# Editing a minibinder against dUTP diphosphatase, residue by residue

The target is dUTP diphosphatase from Parcubacteria group.

Target sequence: MRVRIKRIDKSLPLPEYKTGGAVAFDLSARISATILPKQVVFVPLNVALEPPDGYMVMLAARSSLHKKGLMLANGVGIIDRDFSGNEDEYHAALYNFTDEPVKVKQGERLVQGVFKKYDKAEWEEVEDLGNKTRGGFGSTGKN

Starting binder: MKVRLIKSYEKDNTVYFIFKSEIKEVDMDDITEGFLAAYGLKDEKEFVKFLMSRGFIIYIQNDKKSKKGKVKVAMKKKQ

A model of the two together, with the target as the first chain:
Amino acid sequence: MRVRIKRIDKSLPLPEYKTGGAVAFDLSARISATILPKQVVFVPLNVALEPPDGYMVMLAARSSLHKKGLMLANGVGIIDRDFSGNEDEYHAALYNFTDEPVKVKQGERLVQGVFKKYDKAEWEEVEDLGNKTRGGFGSTGKN
Amino acid sequence: MKVRLIKSYEKDNTVYFIFKSEIKEVDMDDITEGFLAAYGLKDEKEFVKFLMSRGFIIYIQNDKKSKKGKVKVAMKKKQ
């Protein structure tokens, strides 16, 4: 799949899939920064992307991110396909959950992106779905 | 001293600090030492407390290399 990409800092490499079986490409910090204790900050990831029609990018933490004392504050990033202008640089919302400052180095791989197919709903509102109630939310109901 | 604070200015939620640099490549530890000297702080723990008391959430070095013997550092406050 061909994807149009703009780097903000061309001295940093394009995102890579690290192995032949990798489903996600690594994204790197464009800046060096120190994130103070218990703060959420946006760290720029050096790219703006134009996914093909029907695809979006989801951002997720790399498996090692928590070892630095960081996590994604939003869990995963859901990036709208039309977030694809020249100034629409991708960012990671990083939460420092520790009581210590956490240092991020320029070029350090923090998060990963994956291209996902998506569908958009057209709502058909009904009063009755016509199905049995499955349950599962700890309801006291008897359906 | 590898870097010395020479001036600062504020724009929006960001304070920019300009350091005079005696070295070509300046890292975050060099910047920290420059701040400790400028504000009479004894260690990074005191520096972090100082920053947080002023409402800062992050500090950023955009360039590792000095330009004309200067390095700029940005510190952002919570919006």
């Amino acid at each position: 799949m061909r994807v149009r990409i703009k780097r903000i800092d061309k001295s940093l490499p394009l995102p890579e899939y690290k192995t032949g079986g990798a489903v996600a490409f690594d994204l790197s910090a464009r800046i060096s920064a120190t994130i103070l204790p218990k703060q959420v900050v946006f760290v720029p990831l050096n790219v703006a992307l134009e996914p093909p029609d029907g695809y979006m990018v989801m951002l997720a933490a790399r498996s090692s991110l928590h070892k630095k004392g960081l996590m994604l504050a939003n869990g995963v990033g859901i990036i709208d396909r039309d977030f694809s202008g020249n100034e629409d640089e991708y960012h990671a919302a990083l939460y420092n959950f520790t009581d210590e400052p956490v240092k991020v180095k320029q070029g350090e791989r923090l998060v990963q992106g994956v291209f996902k197919k998506y569908d958009k709903a057209e709502w058909e509102e009904v009063e009755d779905l016509g199905n049995k109630t499955r349950g599962g939310f700890g309801s006291t109901g008897k359906n | 001293m590898k870097v010395r604070l020479i001036k600062s200015y504020e724009k929006d939620n960001t304070v920019y600090f300009i350091f005079k640099s005696e070295i070509k490549e300046v890292d975050m530890d060099d910047i920290t030492e420059g701040f400790l000297a400028a504000y009479g702080l004894k260690d990074e723990k005191e520096f972090v407390k100082f920053l947080m008391s002023r409402g800062f959430i992050i500090y950023i070095q955009n360039d590792k290399k000095s330009k004309k013997g200067k390095v700029k550092v940005a510190m952002k406050k919570k919006q």

Every structure and every binding outcome here is computed by structure prediction; none of it has been measured.

## Strand 3 and helix 2

Mutant I57V + I58V + Q61I on the binder: predicted affinity increases relative to the parent sequence, which at this point is the starting design. All three edits sit on binder strand 3. I57 makes a backbone-to-backbone H-bond with target L36 and packs against Q39 and V41; V57 keeps the bond and Q39 but gives up V41. I58 covers A33, I35 and V41, and the smaller V58 keeps only the last two. At 61 the backbone bond to target S32 survives the swap from polar glutamine to greasy isoleucine, as a backbone bond can. The contact list gets slightly shorter, so it doesn't explain the gain, and the three edits can't be ranked against each other. All three carry forward.

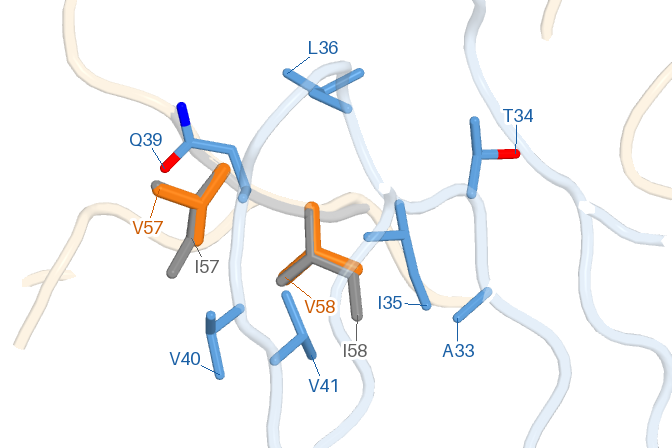
Close-up of I57V and I58V beside target residues including A33, I35, L36, Q39 and V41, with the old side chains gray, the new ones orange and the target blue. In every panel, a dashed line is a polar contact in that particular model; a bond that most other predictions lack is treated as absent in the text.

Within the binder, the F47L + S53E change increases its predicted affinity for the target. Both residues are on helix 2, and neither has a lasting contact with the target before or after. The one difference at the interface is on helix 1, where binder M28 now also reaches target T34. My inference is that the effect is indirect, perhaps through how the binder packs against itself, but the contacts can't settle that. L47 and E53 join the parent sequence.

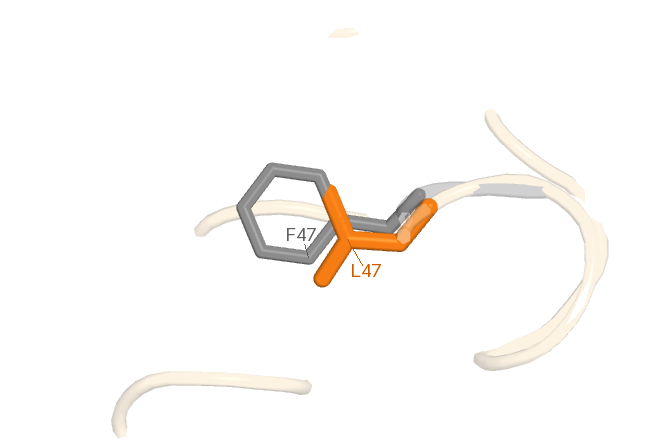
Close-up of F47L, where no target residue is close enough to be drawn.

## The acidic residues and their neighbors

Against the parent sequence, the D29L + I61V mutant loses on predicted affinity. D29, on binder helix 1, lies against target K103; L29 has no steady contact there. On strand 3, V61 keeps the backbone bond to S32 but loses the side-chain packing that I61 has on the same residue. A likely reason is that leucine has no negative charge to offer a lysine, though the trimmed side chain at 61 may share the blame. The parent sequence stays as it was.

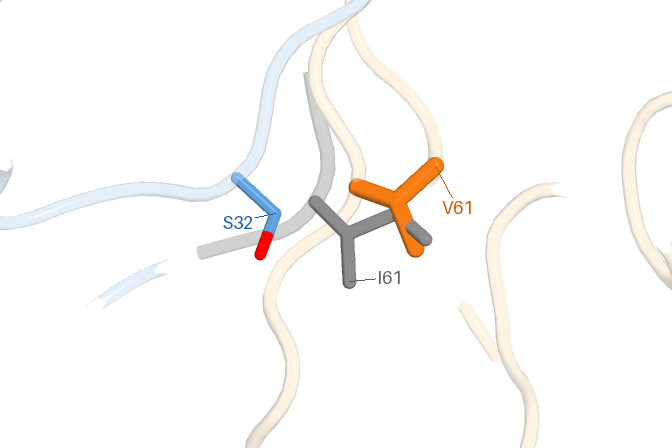
Close-up of I61V beside target residue S32.

After M52K + F56I, the predicted affinity for the target is much lower. M52 on helix 2 packs against target L36 and P37, and K52 touches neither steadily. F56, in the loop before strand 3, only grazes L36, while I56 packs on it properly. Binder Y59 also picks up L36, and M28 drops T34. So the mutant gains contact with L36 in two places and still does badly. The plausible culprit is the charged lysine, a poor match for a leucine and a proline, but the two edits aren't separated. Neither is kept.

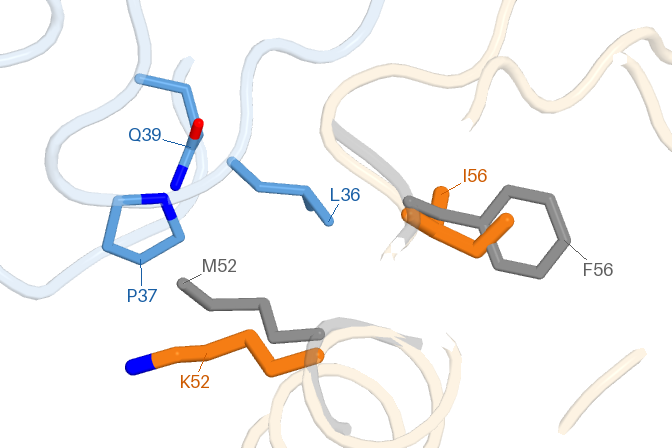
Close-up of M52K and F56I beside target residues L36, P37 and Q39.

With D29E + E44L, binding is predicted to come out weaker than for the parent sequence. E29 still packs on target K103 and now forms a salt bridge with it. E44, on helix 2, does two jobs in the parent sequence: it packs on P101 and salt-bridges K103. L44 keeps the first and loses the second. K103 therefore swaps one acidic partner for another, and the contacts don't clearly explain the drop. The parent sequence keeps D29 and E44.

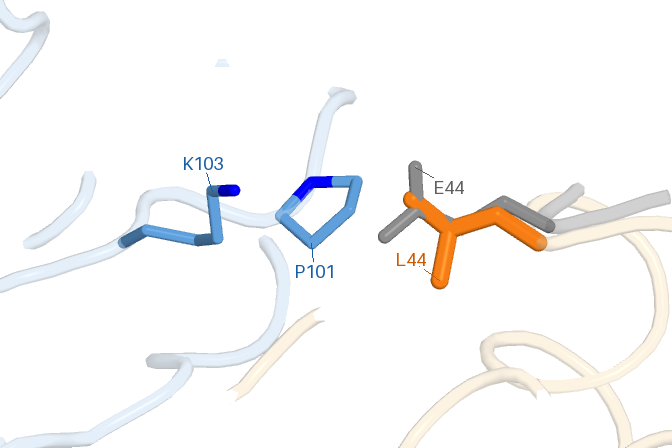
Close-up of E44L beside target residues P101 and K103.

## The middle of strand 3

Mutant E44R + Y59K on the binder: predicted affinity decreases sharply relative to the parent sequence. E44 is the residue that pairs with K103 and leans on P101. Y59, in the middle of strand 3, bonds backbone to backbone with target T34 and packs on it. For this mutant the model doesn't settle on a binding pose it trusts, so there are no new contacts to read. A fair inference is charge: R44 would bring a positive side chain toward a positive lysine. K59 also replaces an aromatic ring with a charged chain, and nothing here tells the two effects apart. Both edits are dropped.

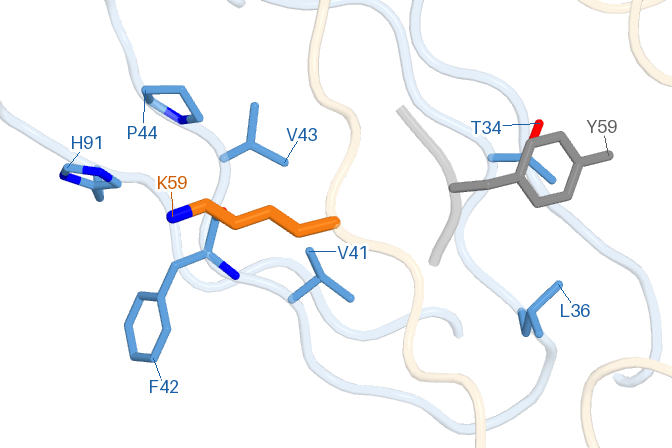
Close-up of Y59K, laid onto the earlier design's pose, beside target residues including T34, L36, V41 and F42.

Within the binder, the F56L + V57R change greatly decreases its predicted affinity for the target. F56 merely brushes L36 in the parent sequence. V57 does more, with its backbone bond to L36 and its packing on Q39. Again the prediction offers no reliable pose. Arginine is much larger than valine and carries a charge, which probably suits this tight strand position badly, but F56L came along with it. The parent sequence is unchanged.

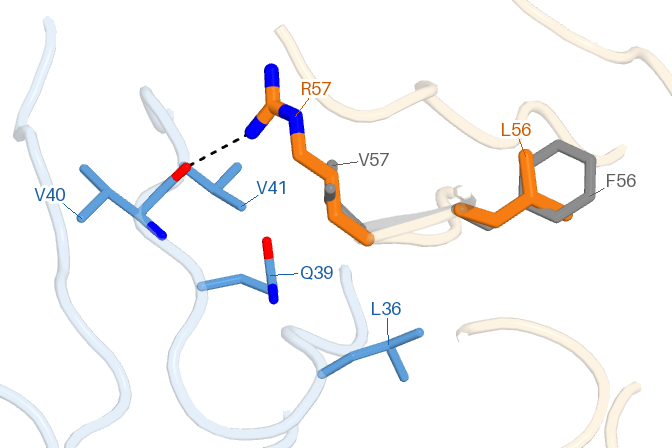
Close-up of V57R and F56L beside target residues L36, Q39, V40 and V41.

Against the parent sequence, the F50Y + I60S mutant wins on predicted affinity. Residue 50, on helix 2, has no steady contact with the target as phenylalanine or as tyrosine. Residue 60, on strand 3, changes partners: I60 packs on target I31, and S60 packs on A33. M28 lets go of T34 along the way. Perhaps a small serine sits comfortably against a small alanine, but one contact traded for another is thin evidence, and F50Y could matter too. Y50 and S60 both go into the parent sequence.

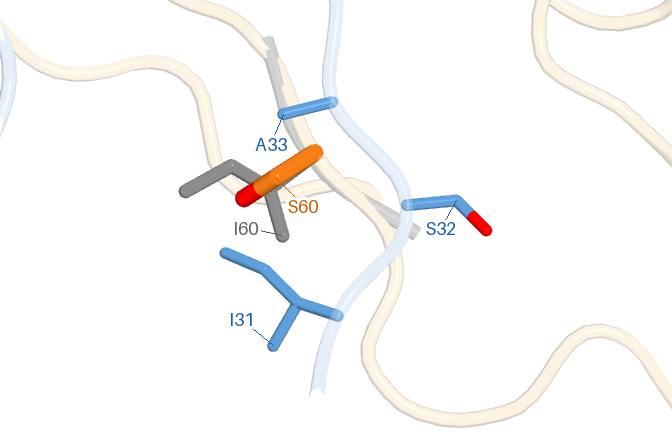
Close-up of I60S beside target residues I31, S32 and A33.

After V57I + Y59D, the predicted affinity for the target is far lower. In the updated parent sequence V57 holds the L36 backbone bond and packs on both Q39 and V41, while Y59 keeps its bond to, and packing on, T34. The mutant has no dependable predicted pose. Isoleucine is close to valine in character, and it was the starting residue at 57. Aspartate is the more drastic edit, replacing a big aromatic side chain with a short charged one, so I'd suspect it first without calling it proven. Neither edit is carried on.

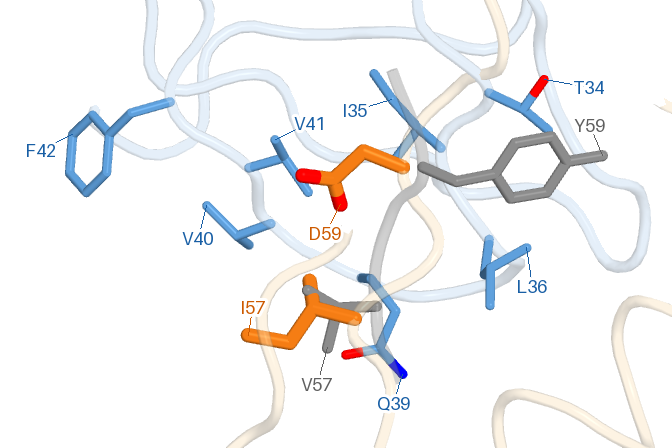
Close-up of Y59D and V57I, laid onto the earlier design's pose, beside target residues including T34, L36, Q39 and V41.

## Strand 3 from end to end, with helix 1

With V58I + N62L, binding is predicted to come out about equal to the parent sequence. I58 regains A33 while holding I35 and V41. N62, in the loop after strand 3, uses its backbone to H-bond target Q106, and L62 has no steady contact. Elsewhere M28 gains T34, S60 gains I31, and I61 loses its packing on S32. Gains and losses may simply cancel. With no predicted advantage, the parent sequence stays, with V58 and N62.

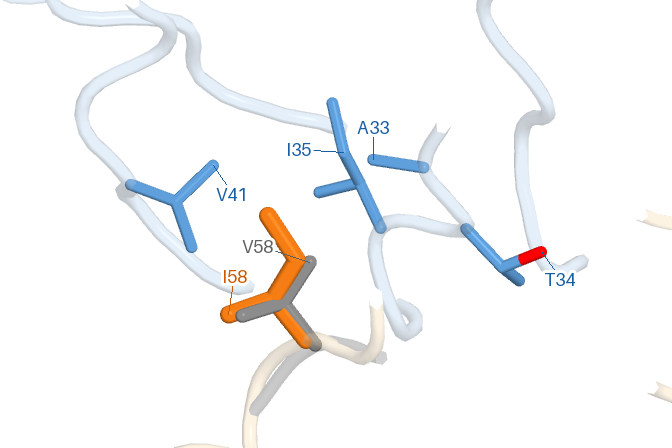
Close-up of V58I beside target residues A33, T34, I35 and V41.

Mutant M28F + Y59F + I61V on the binder: predicted affinity decreases heavily relative to the parent sequence. M28 packs on target S32, A33 and K103; Y59 and I61 each pair with the target strand through the backbone and pack on T34 and S32 respectively. No trustworthy pose comes out, so the new contacts are unknown. On paper these are mild edits: F59 keeps the ring and loses only the hydroxyl. That polar group may matter, but with three edits at once it's only a suspicion. All three are discarded.

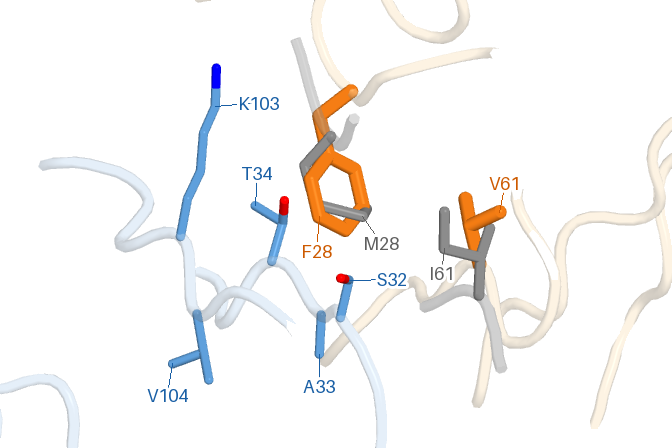
Close-up of M28F and I61V beside target residues S32, A33, T34, K103 and V104.

Within the binder, the Y59L + K78N change strongly decreases its predicted affinity for the target. This time there is a pose, and it looks almost untouched. L59 keeps both the backbone bond to T34 and the packing on it, and residue 78, near the binder's C-terminal end, only skims Q39 either way. The listed contacts therefore don't account for the drop. What leucine does lack is tyrosine's aromatic ring and hydroxyl, which is the likeliest place to look. The parent sequence keeps Y59 and K78.

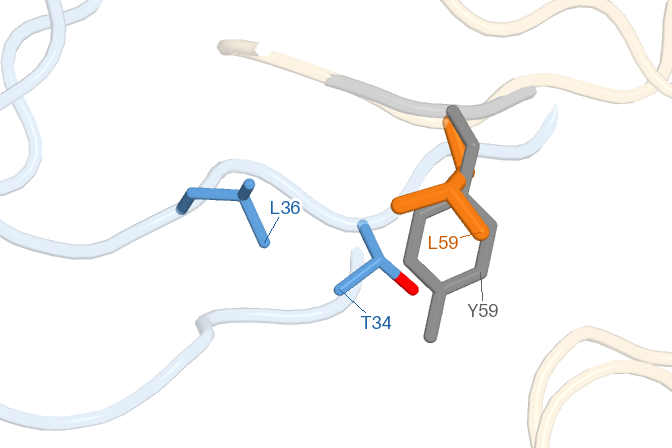
Close-up of Y59L beside target residues T34 and L36.

Against the parent sequence, the D29A + I61T mutant loses on predicted affinity by a wide margin. D29 now both packs on and salt-bridges target K103, and I61 bonds to S32 through its backbone and packs on it. The model gives no pose worth interpreting. Alanine can't answer the lysine's charge, which is a reasonable explanation, but threonine also swaps a greasy side chain for a smaller, more polar one. Both edits are rejected.

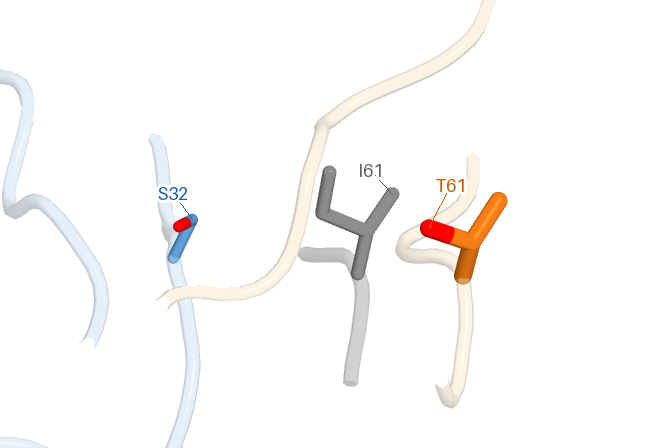
Close-up of I61T, laid onto the earlier design's pose, beside target residue S32.

## Helix 2, the loops and strand 3 together

After E44L + K64R, the predicted affinity for the target is about the same. L44 again keeps P101 and loses the K103 salt bridge. K64, in the loop after strand 3, just touches Q106, whereas R64 ends up near target K105, which has the same charge. D29 loses its packing on K103 but not its salt bridge. That reads like a poorer interface, so the contacts don't explain the tie. It does suggest that the salt bridge at 44 isn't indispensable, even though the earlier mutant with E44L did worse. The parent sequence is retained.

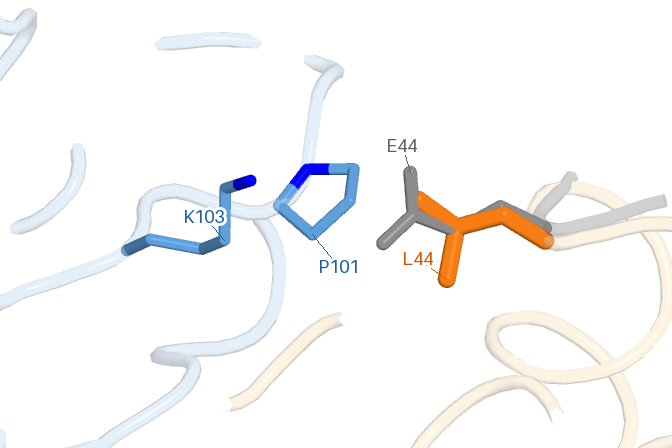
Close-up of E44L beside target residues P101 and K103.

With F56Y + V58H + K64S, binding is predicted to come out weaker than for the parent sequence. Residues 56 and 64 behave as before, grazing L36 and Q106. The visible change is at 58, where V58 packs on I35 and V41 and H58 manages only V41. Histidine is more polar than valine, so it probably suits these two greasy target residues less well. The other two edits can't be fully cleared. None of the three is kept.

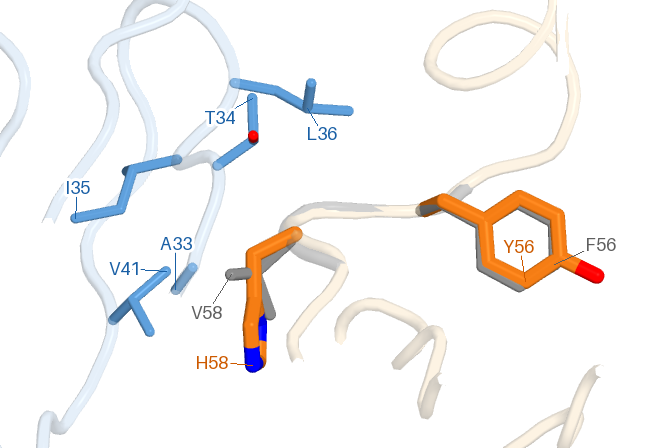
Close-up of V58H and F56Y beside target residues including I35, L36 and V41.

Mutant E44D + V48I on the binder: predicted affinity decreases relative to the parent sequence. D44 keeps the negative charge but loses both P101 and K103. I48, also on helix 2, holds P37 and P101 and adds L36. D29 no longer packs on K103, and N62 loses its backbone bond to Q106. The simplest inference is that aspartate, one carbon shorter than glutamate, falls short here, and the extra contact from I48 doesn't make up for it. The parent sequence stands.

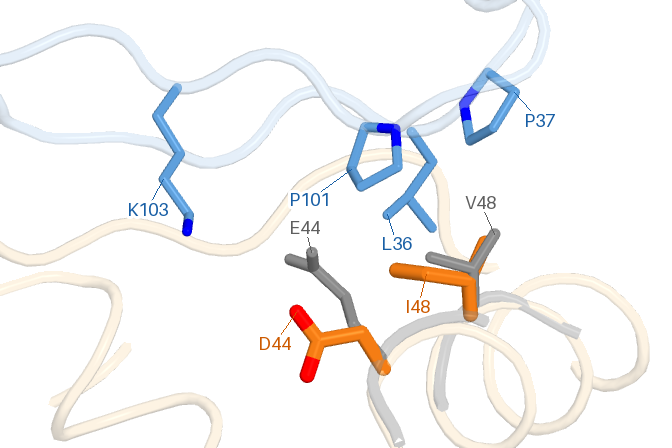
Close-up of V48I and E44D beside target residues L36, P37, P101 and K103.

Within the binder, the F56L + V57A + S60G change sharply decreases its predicted affinity for the target. L56 still only skims L36. A57 keeps the backbone bond to L36 and the packing on Q39 but loses V41, and G60 merely brushes S32 and A33. Y59 gains L36 and K78 gains Q39, while M28 and D29 stop packing on K103 and I61 stops packing on S32. All three edits shrink a side chain, which probably leaves less surface to bury, though no single one can be blamed. None carries forward.

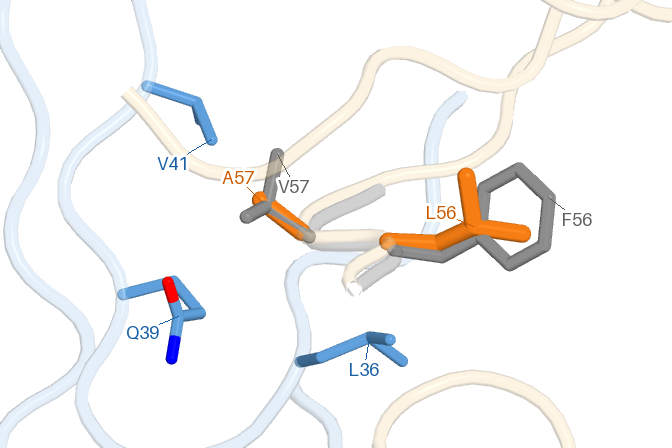
Close-up of V57A and F56L beside target residues L36, Q39 and V41.

Against the parent sequence, the M28F + V58A mutant loses on predicted affinity, and by a lot. F28 keeps all of M28's partners: S32, A33 and K103. A58 holds V41 and loses I35. The damage spreads, with D29 losing both its packing and its salt bridge to K103, and I61 its packing on S32. Alanine is probably too small to fill the space valine does, but M28F remains a possible contributor. The parent sequence is not changed.

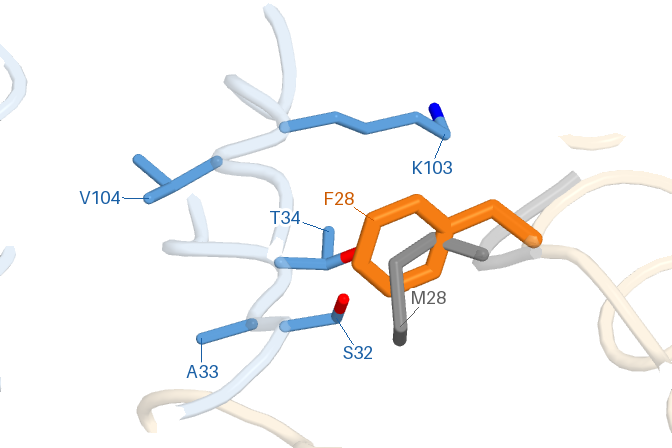
Close-up of M28F beside target residues S32, A33, T34, K103 and V104.

## The resulting design

The overall best is the parent sequence as it now stands: the starting design plus I57V, I58V, Q61I, F47L, S53E, F50Y and I60S. It is predicted to bind far more strongly than the start, with a confidently modelled interface.

Final binder: MKVRLIKSYEKDNTVYFIFKSEIKEVDMDDITEGFLAAYGLKDEKELVKYLMERGFVVYSINDKKSKKGKVKVAMKKKQ

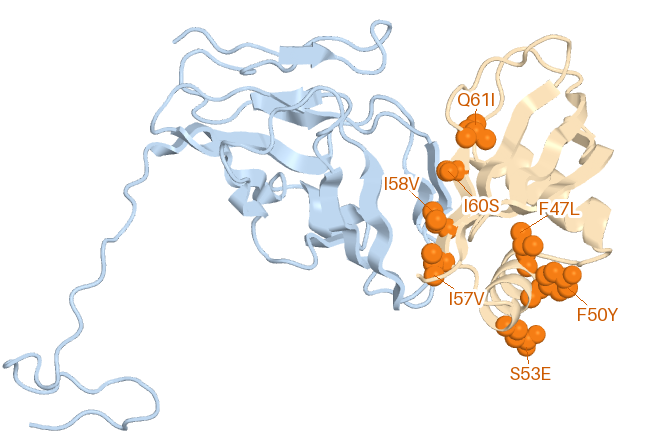
The whole final complex, with the target pale blue, the binder pale orange and the side chains that differ from the start shown as orange spheres.

## What this target wants from a binder

The predictions favor a strand that pairs with target residues 32 to 36, backed by two helices. On the strand, keep 57 and 58 greasy and mid-sized. Valine serves at both, and isoleucine at 58 came out level alongside N62L. Arginine or alanine at 57, and histidine or alanine at 58, appear only in mutants that lose. Keep tyrosine at 59: lysine, aspartate, phenylalanine and leucine all sit in mutants with large predicted losses, though never alone. Serine at 60 and isoleucine at 61 are the best seen; valine or threonine at 61 turns up only in losing company.

On the helices, K103 calls for negative charge. Aspartate at 29 and glutamate at 44 supply it, and the predictions give no support to leucine or alanine at 29, or to arginine or the shorter aspartate at 44. Leucine at 44 is an open question, with one loss and one tie. Methionine at 28 looks safer than phenylalanine, and methionine at 52 far safer than lysine, since L36 and P37 want a greasy partner. V48 and L51 also serve this patch. Isoleucine at 48 touches more but was only tried beside E44D, and L51 was never edited.

Two habits are worth taking away. A backbone bond can survive an edit that still ruins the predicted binding, so it's no guarantee. And residues that don't touch the target, such as 47, 50 and 53, may still matter, because edits there were part of mutants predicted to improve.